Interviewer: The target is a bacterial nucleotidyltransferase domain-containing protein, with this sequence: MSTSRTAQLQPIQRPPVDEALIQEIVQRIVSAFHPRRIILFGSRARGVHKAESDVDLFVEMESDLHPIKRRTQIPRLFHRQWWSMDLVVKTPEEVARERNSLVSLVPQIEREGRVLHERSGGCPSGQRSHDSPRETT

The starting binder is: SFKPLYKEFEKQYESAFKTYKKTKDKDLLYMLLDYGYSLLNNAAIYEYYEENEEEIDDLYKKIDEIEEEIDKN

Co-folded model of the target and the binder:
Amino acid sequence: MSTSRTAQLQPIQRPPVDEALIQEIVQRIVSAFHPRRIILFGSRARGVHKAESDVDLFVEMESDLHPIKRRTQIPRLFHRQWWSMDLVVKTPEEVARERNSLVSLVPQIEREGRVLHERSGGCPSGQRSHDSPRETT
Amino acid sequence: SFKPLYKEFEKQYESAFKTYKKTKDKDLLYMLLDYGYSLLNNAAIYEYYEENEEEIDDLYKKIDEIEEEIDKN
Repeated sequence: MSTSRTAQLQPIQRPPVDEALIQEIVQRIVSAFHPRRIILFGSRARGVHKAESDVDLFVEMESDLHPIKRRTQIPRLFHRQWWSMDLVVKTPEEVARERNSLVSLVPQIEREGRVLHERSGGCPSGQRSHDSPRETT
Repeated sequence: SFKPLYKEFEKQYESAFKTYKKTKDKDLLYMLLDYGYSLLNNAAIYEYYEENEEEIDDLYKKIDEIEEEIDKN
């Protein structure tokens, strides 16, 4: 009685975690939660990742939910995912408080991350958009 | 492997729910929720789903139960 049955349980090679997958992940998050920003960070943002490396995402969004509930809403968008994610979810108020914190990942993420999504809707306040009247249309 | 990790999660699930039912401390449910999703996140999906299908299905069921309880008044 050999152990050949256990040898037949070789791991199945998982699909690549590539830019197309990352864009799909971002699109699902944007559609569901309308975040201010999504920033890729960690080894994938630096281009030194391995195939099994996490997809490290920072998500800035308004929320009144408990911090754990905010974070767990995102993996709920996916079922039987083949990639691992490390999520940092912060409200705009938390980002503002943590920009100078030595114990927060926010400063490093903002400095070194790759922005994948930023909500358009900067302030078109009146300081520079004293509207030349658009007479052509 | 996944089975010992899932067995430990089951232990914590049973203990925390028992304590939650006495104390109504929702922080215990939030801890379980975070733990459950962390366990899913660490899975090698093809390896875990094909060899641990029952444990993975039960984990999703328990996550749903935790979230239902959090959402109650």

Designer: All structures and binding effects here come from prediction, not measurement.

Interviewer: Should we avoid giving the binder glutamate in place of Asn41, serine in place of Ile45 and lysine in place of Tyr46?

Designer: Yes, predicted binding drops sharply. Asn41 hydrogen-bonds to the backbone of the target's Met85, which glutamate only grazes. Lysine loses Tyr46's packing against the target's Arg14 and Pro15, while position 45 stays peripheral.

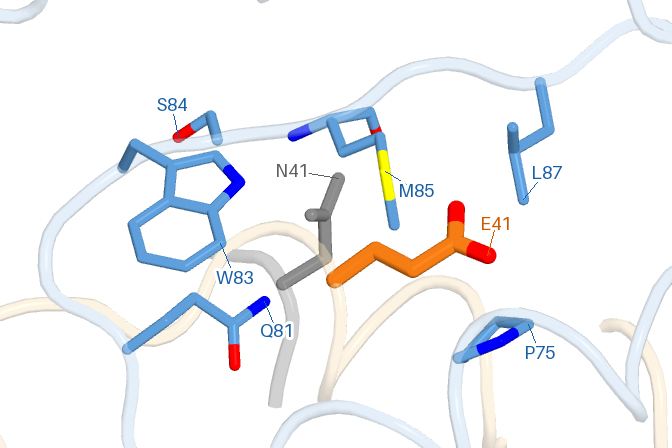
Glutamate in place of Asn41 near the target's Ser84 and Met85, with the old side chain gray, the new orange and target residues blue. The close-ups each come from a single predicted structure, whose polar contacts are dashed; the discussion ignores those that don't recur across predictions.

Interviewer: Would glutamine in place of Tyr30 be worth keeping?

Designer: No, predicted binding declines steeply, with no reliable pose. Tyr30 rests against the target's His66 and Ile68, and flexible, polar glutamine probably cannot replace its ring.

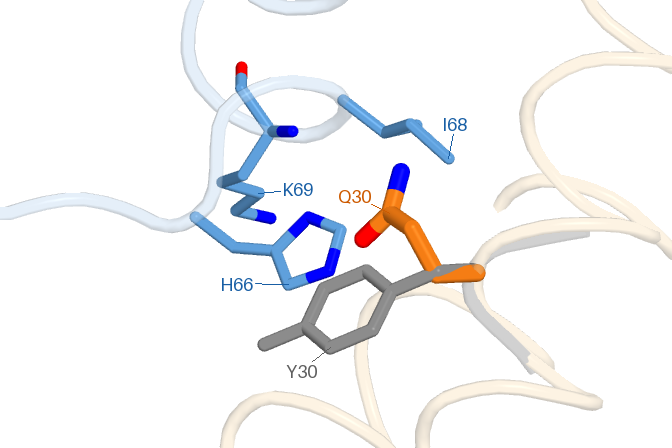
Glutamine in place of Tyr30, overlaid on the parent pose near the target's His66 and Ile68.

Interviewer: Do serine in place of Ile45 and glutamine in place of Tyr49 disrupt association?

Designer: No, they are predicted to promote it, and this variant becomes the parent sequence. Serine only brushes the target's Arg14, and glutamine gives up Tyr49's packing on the target's Arg80. But the binder shifts, adding contacts with the target's Trp83 and Ser84, which may explain the gain.

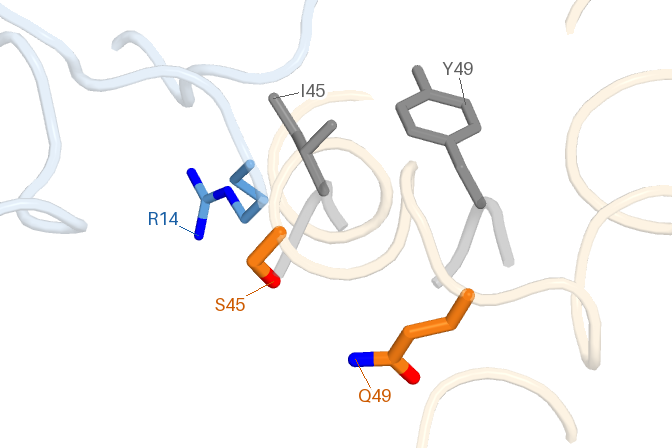
Serine in place of Ile45 and glutamine in place of Tyr49 with the target's Arg14, the old binder overlaid on the new pose.

Interviewer: Is binding worse or better with lysine in place of Asn41, aspartate in place of Ser45 and aspartate in place of Glu47?

Designer: Worse, by prediction. Lys41 and Asp45 form salt bridges with the target's Asp54 and Arg14, respectively. However, Asn41's hydrogen bonds to the target's Ser84 and Met85 disappear, as does Glu47's packing. The new charge pairs apparently don't compensate.

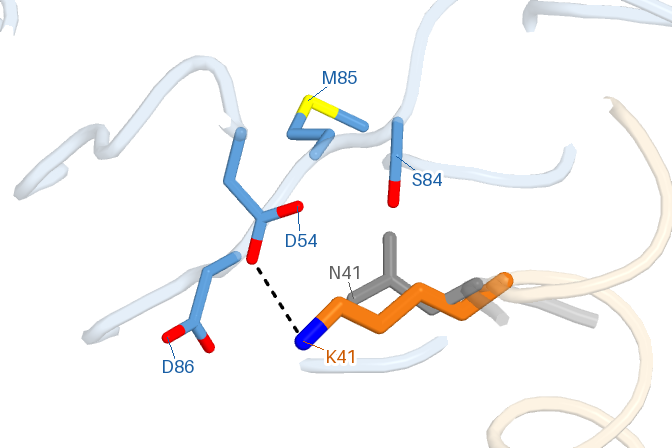
Lysine in place of Asn41 with the target's Asp54, Ser84, Met85 and Asp86.

Interviewer: Should tryptophan in place of Tyr37 be avoided?

Designer: No, it boosts predicted binding and joins the parent sequence. The larger ring keeps tyrosine's packing on the target's Thr72 and Pro75 and also reaches Arg76, probably covering that helix more fully. The binder's Asp64 gains a salt bridge to the same arginine.

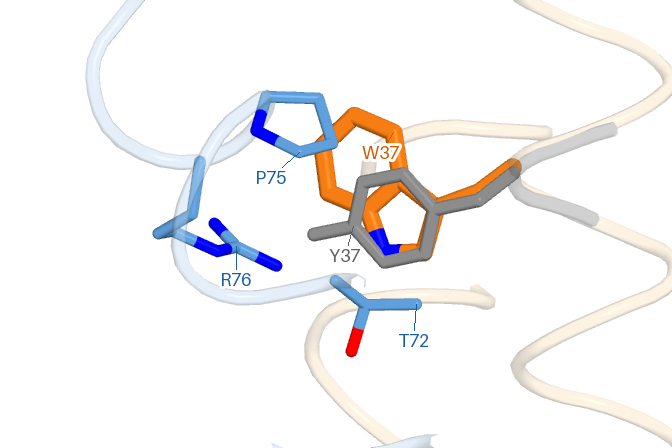
Tryptophan in place of Tyr37 with the target's Thr72, Pro75 and Arg76.

Interviewer: Would glycine in place of Asp34 and glutamate in place of Asp64 be worth adopting?

Designer: No, modelled binding declines. Glycine largely loses Asp34's packing on the target's Ile68 and salt bridge to Arg71, and may loosen the binder's helix. Glu64, despite its unchanged charge, loses the bridge to the target's Arg76.

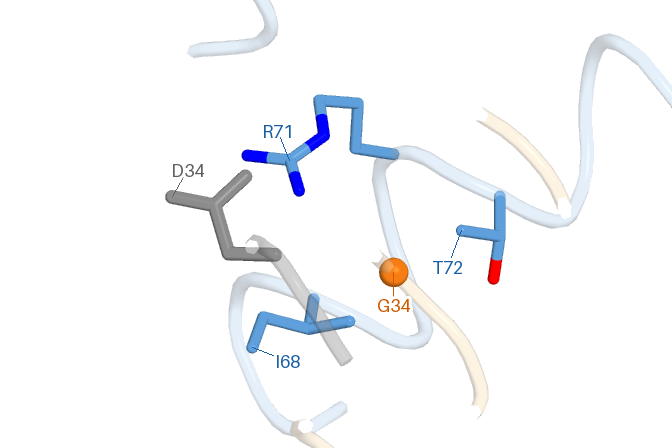
Glycine in place of Asp34 with the target's Ile68 and Arg71.

Interviewer: Does arginine in place of Glu67 disrupt association?

Designer: Yes, severely in the prediction, which yields no dependable pose. Glu67 pairs with the target's Arg76, so reversing the charge likely turns attraction into repulsion.

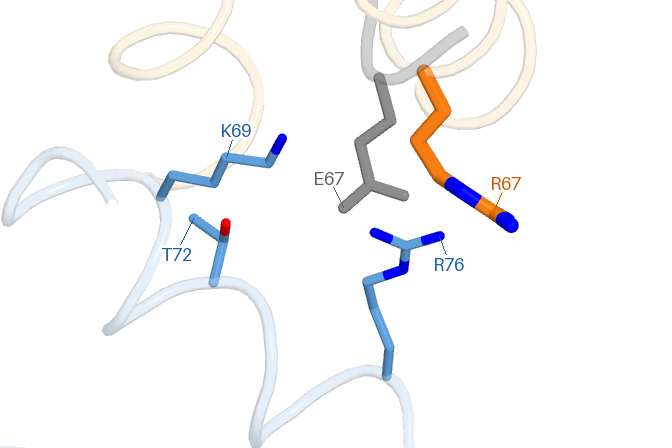
Arginine in place of Glu67 with the target's Lys69 and Arg76.

Interviewer: Is binding worse or better with aspartate in place of Glu50 and glycine in place of Glu67?

Designer: It is predicted to be worse. The shorter Asp50 no longer reaches the target's Ile12, and glycine cannot form a salt bridge with the target's Arg76. Either loss could be responsible.

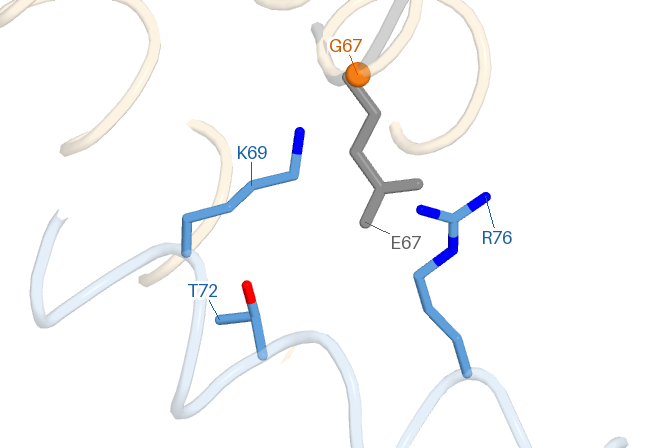
Glycine in place of Glu67 with the target's Lys69 and Arg76.

Interviewer: Should we avoid glycine in place of Lys24, proline in place of Ala43 and aspartate in place of Glu67?

Designer: No, predicted binding rises, and all three enter the parent sequence. Asp67 bridges to the target's Lys69 as well as Arg76. Loop position 24 still has no lasting contact, and Pro43 just skims the target's Ser84. The binder's Tyr46 also gains contacts with the target's Trp83 and Ser84, so the double bridge is only one possible cause.

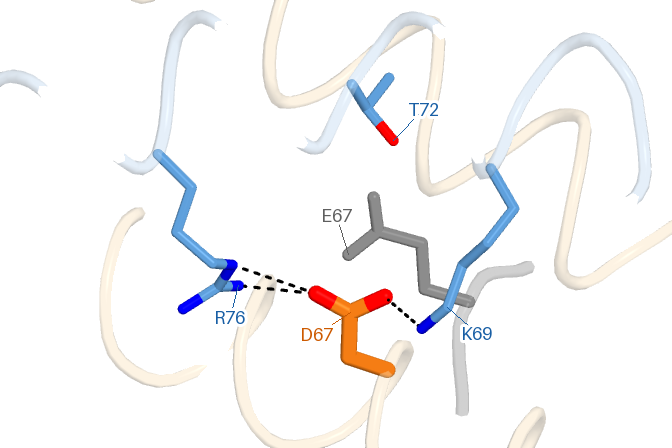
Aspartate in place of Glu67 with the target's Lys69 and Arg76.

Interviewer: Are serine in place of Asn41, aspartate in place of Glu47 and methionine in place of Ile56 worth keeping?

Designer: No, computed binding falls a long way. Serine keeps Asn41's hydrogen bond to the target's Gln81 but loses those to Ser84 and Met85, perhaps being too short. Asp47 adds a bridge to the target's Arg14, while Met56 makes no stable contact and the binder's Asp57 releases the target's Arg80.

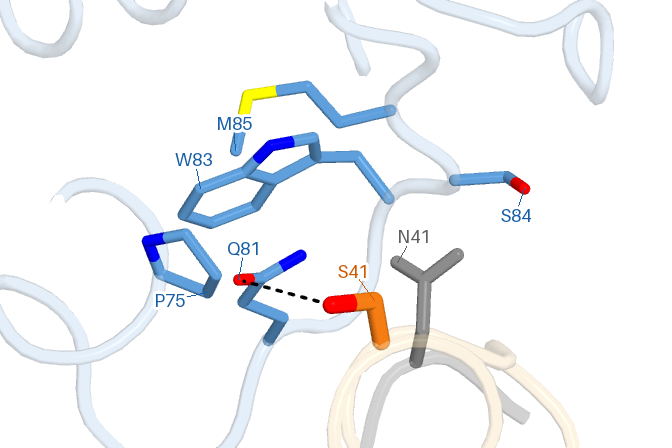
Serine in place of Asn41 with the target's Gln81, Ser84 and Met85.

Interviewer: Do glutamine in place of Glu51, serine in place of Glu53 and leucine in place of Asp71 disrupt association?

Designer: Yes, modelled association weakens. Positions 51 and 53 had little or no contact, but leucine loses Asp71's salt bridge to the target's Lys69. Removing three acids may also reduce attraction to this basic surface.

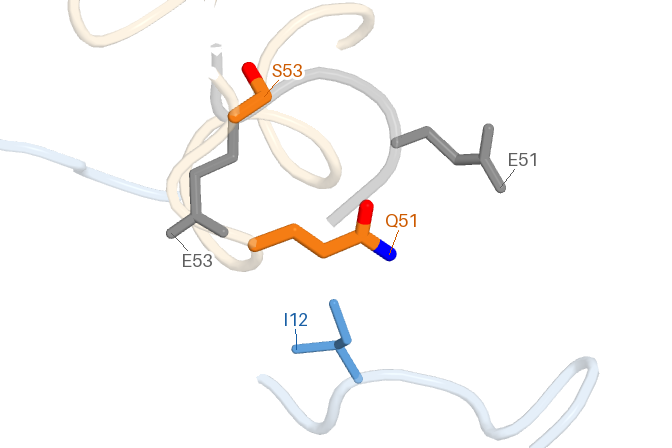
Glutamine in place of Glu51 and serine in place of Glu53 with the target's Ile12, the old binder overlaid on the new pose.

Interviewer: Is binding worse or better with serine in place of Asp34?

Designer: Neither; predicted binding is about the same, and the parent sequence stays. Serine still packs on the target's Ile68 and replaces the salt bridge to Arg71 with a hydrogen bond, suggesting that charge is optional here.

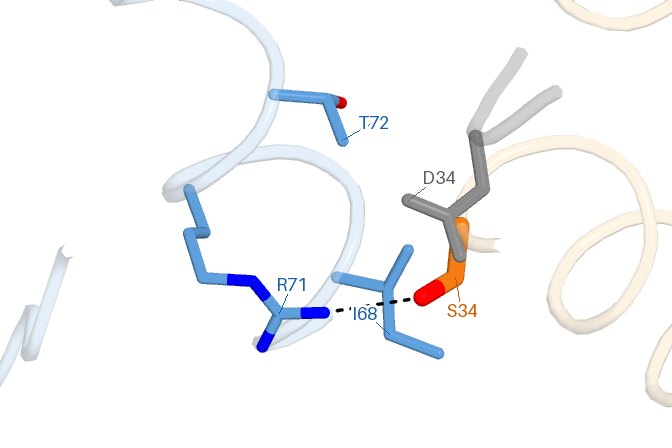
Serine in place of Asp34 with the target's Ile68 and Arg71.

Interviewer: Should phenylalanine in place of Tyr30, arginine in place of Asn41 and arginine in place of Gln49 be avoided?

Designer: Yes, predicted binding drops heavily, though the contacts don't readily explain it. Phe30 retains the ring packing, Arg41 keeps hydrogen bonds to the target's Ser84 and Met85, and Arg49 gains packing on the target's Arg80. Added positive charge may hurt, as may lost hydrogen bonds from position 41 to the target's Gln81 and from the binder's Tyr46 to the target's Ser84.

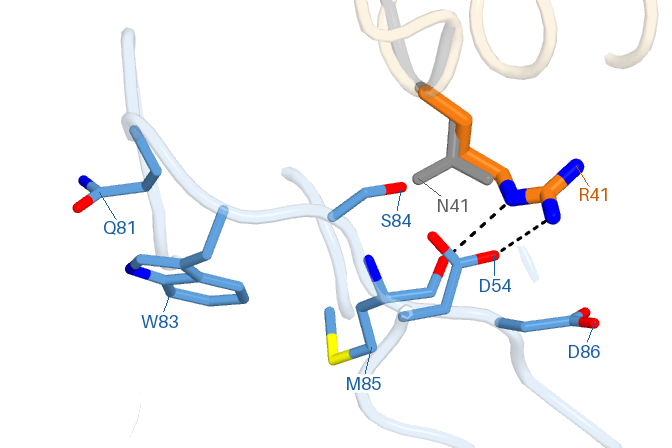
Arginine in place of Asn41 with the target's Asp54, Gln81, Ser84 and Met85.

Interviewer: Would glutamine in place of Tyr30 be worth adopting in the current parent sequence?

Designer: No, predicted binding again falls steeply, without a trustworthy pose. The gains elsewhere apparently cannot replace the ring's packing on the target's His66 and Ile68.

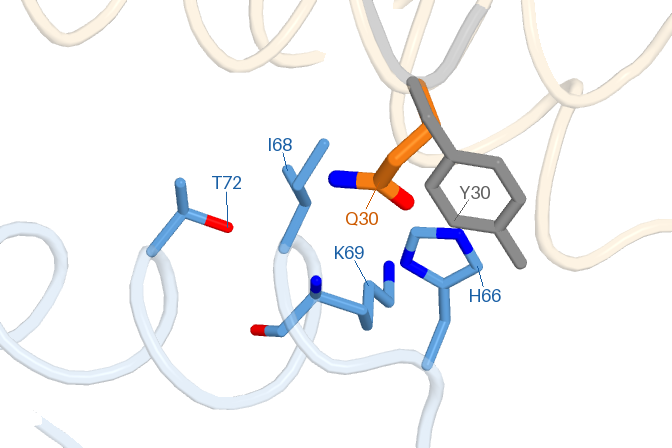
Glutamine in place of Tyr30, overlaid on the parent pose near the target's His66, Ile68 and Lys69.

Interviewer: Do methionine in place of Glu47, tyrosine in place of Glu53 and tyrosine in place of Asp67 disrupt association?

Designer: Yes, greatly, according to the prediction. Tyr67 hydrogen-bonds to the target's Thr72 and packs on Arg76, but forfeits both salt bridges. Met47 loses the backbone hydrogen bond with the target's Ile12. Tyr53's packing on the target's Arg80 seems a poor trade for these losses.

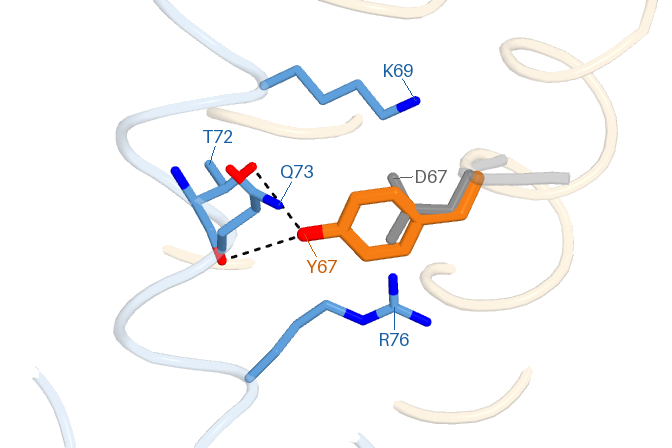
Tyrosine in place of Asp67 with the target's Lys69, Thr72 and Arg76.

Interviewer: Is binding worse or better with phenylalanine in place of Leu33, serine in place of Asp34 and glycine in place of Asp67?

Designer: Far worse in the prediction, with no credible pose. Serine alone is neutral, which points to the other edits. Phenylalanine may crowd the target's Lys69 and Thr72, where Leu33 packs, and glycine removes the acid pairing with the target's Lys69 and Arg76.

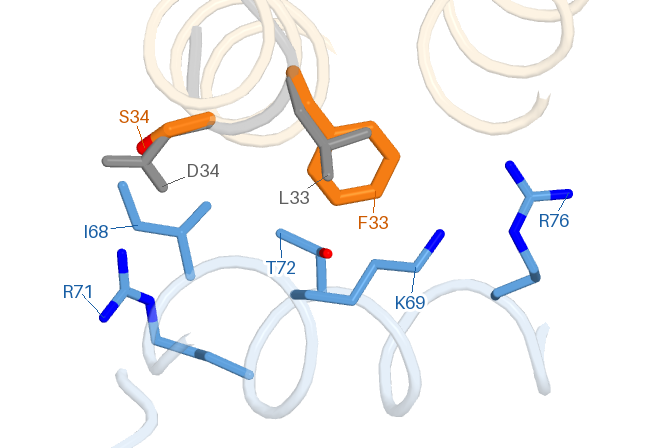
Phenylalanine in place of Leu33 and serine in place of Asp34, overlaid on the parent pose near the target's Ile68, Lys69, Arg71 and Thr72.

Interviewer: Which design comes out best?

Designer: The one carrying Gly24, Trp37, Pro43, Ser45, Gln49 and Asp67. It has a confidently modelled interface and is predicted to bind far better than the start: SFKPLYKEFEKQYESAFKTYKKTGDKDLLYMLLDYGWSLLNNPASYEYQEENEEEIDDLYKKIDEIDEEIDKN

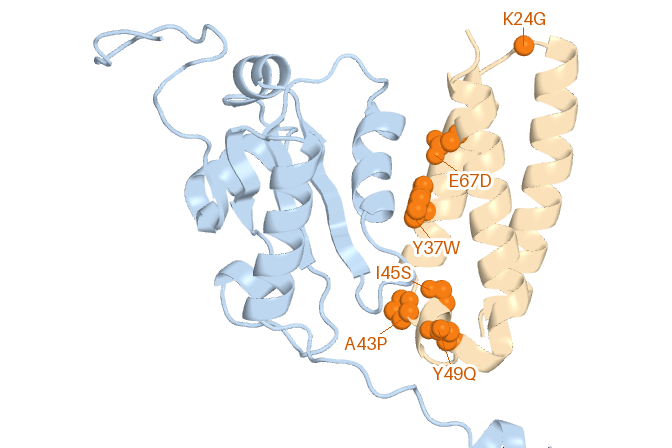
The final complex, with the target pale blue, the binder pale orange and side chains differing from the start as orange spheres.

Interviewer: What does this target want from a binder?

Designer: The predictions favor aromatic packing supported by acids. Along the binder's second helix, they favor a ring at 30, leucine at 33, aspartate or serine at 34 and tryptophan at 37, covering the target from His66 to Arg76. Asn41 hydrogen-bonds to the target's Gln81, Ser84 and Met85; every variant replacing it fares worse, though always alongside other edits. Tyr46 packs on the target's Trp82 and Trp83, and residues 47 and 48 hold the target's Gln10 to Ile12.

On the binder's last helix, Tyr60 packs on the target's His79 and Arg80, while aspartates at 57, 64, 67 and 71 pair with the target's Arg80, Arg76 and Lys69. The clearest things to avoid are glutamine at 30 and positive charge at 67. More tentatively, the predictions disfavor glycine at contact positions and stripping acids from this face.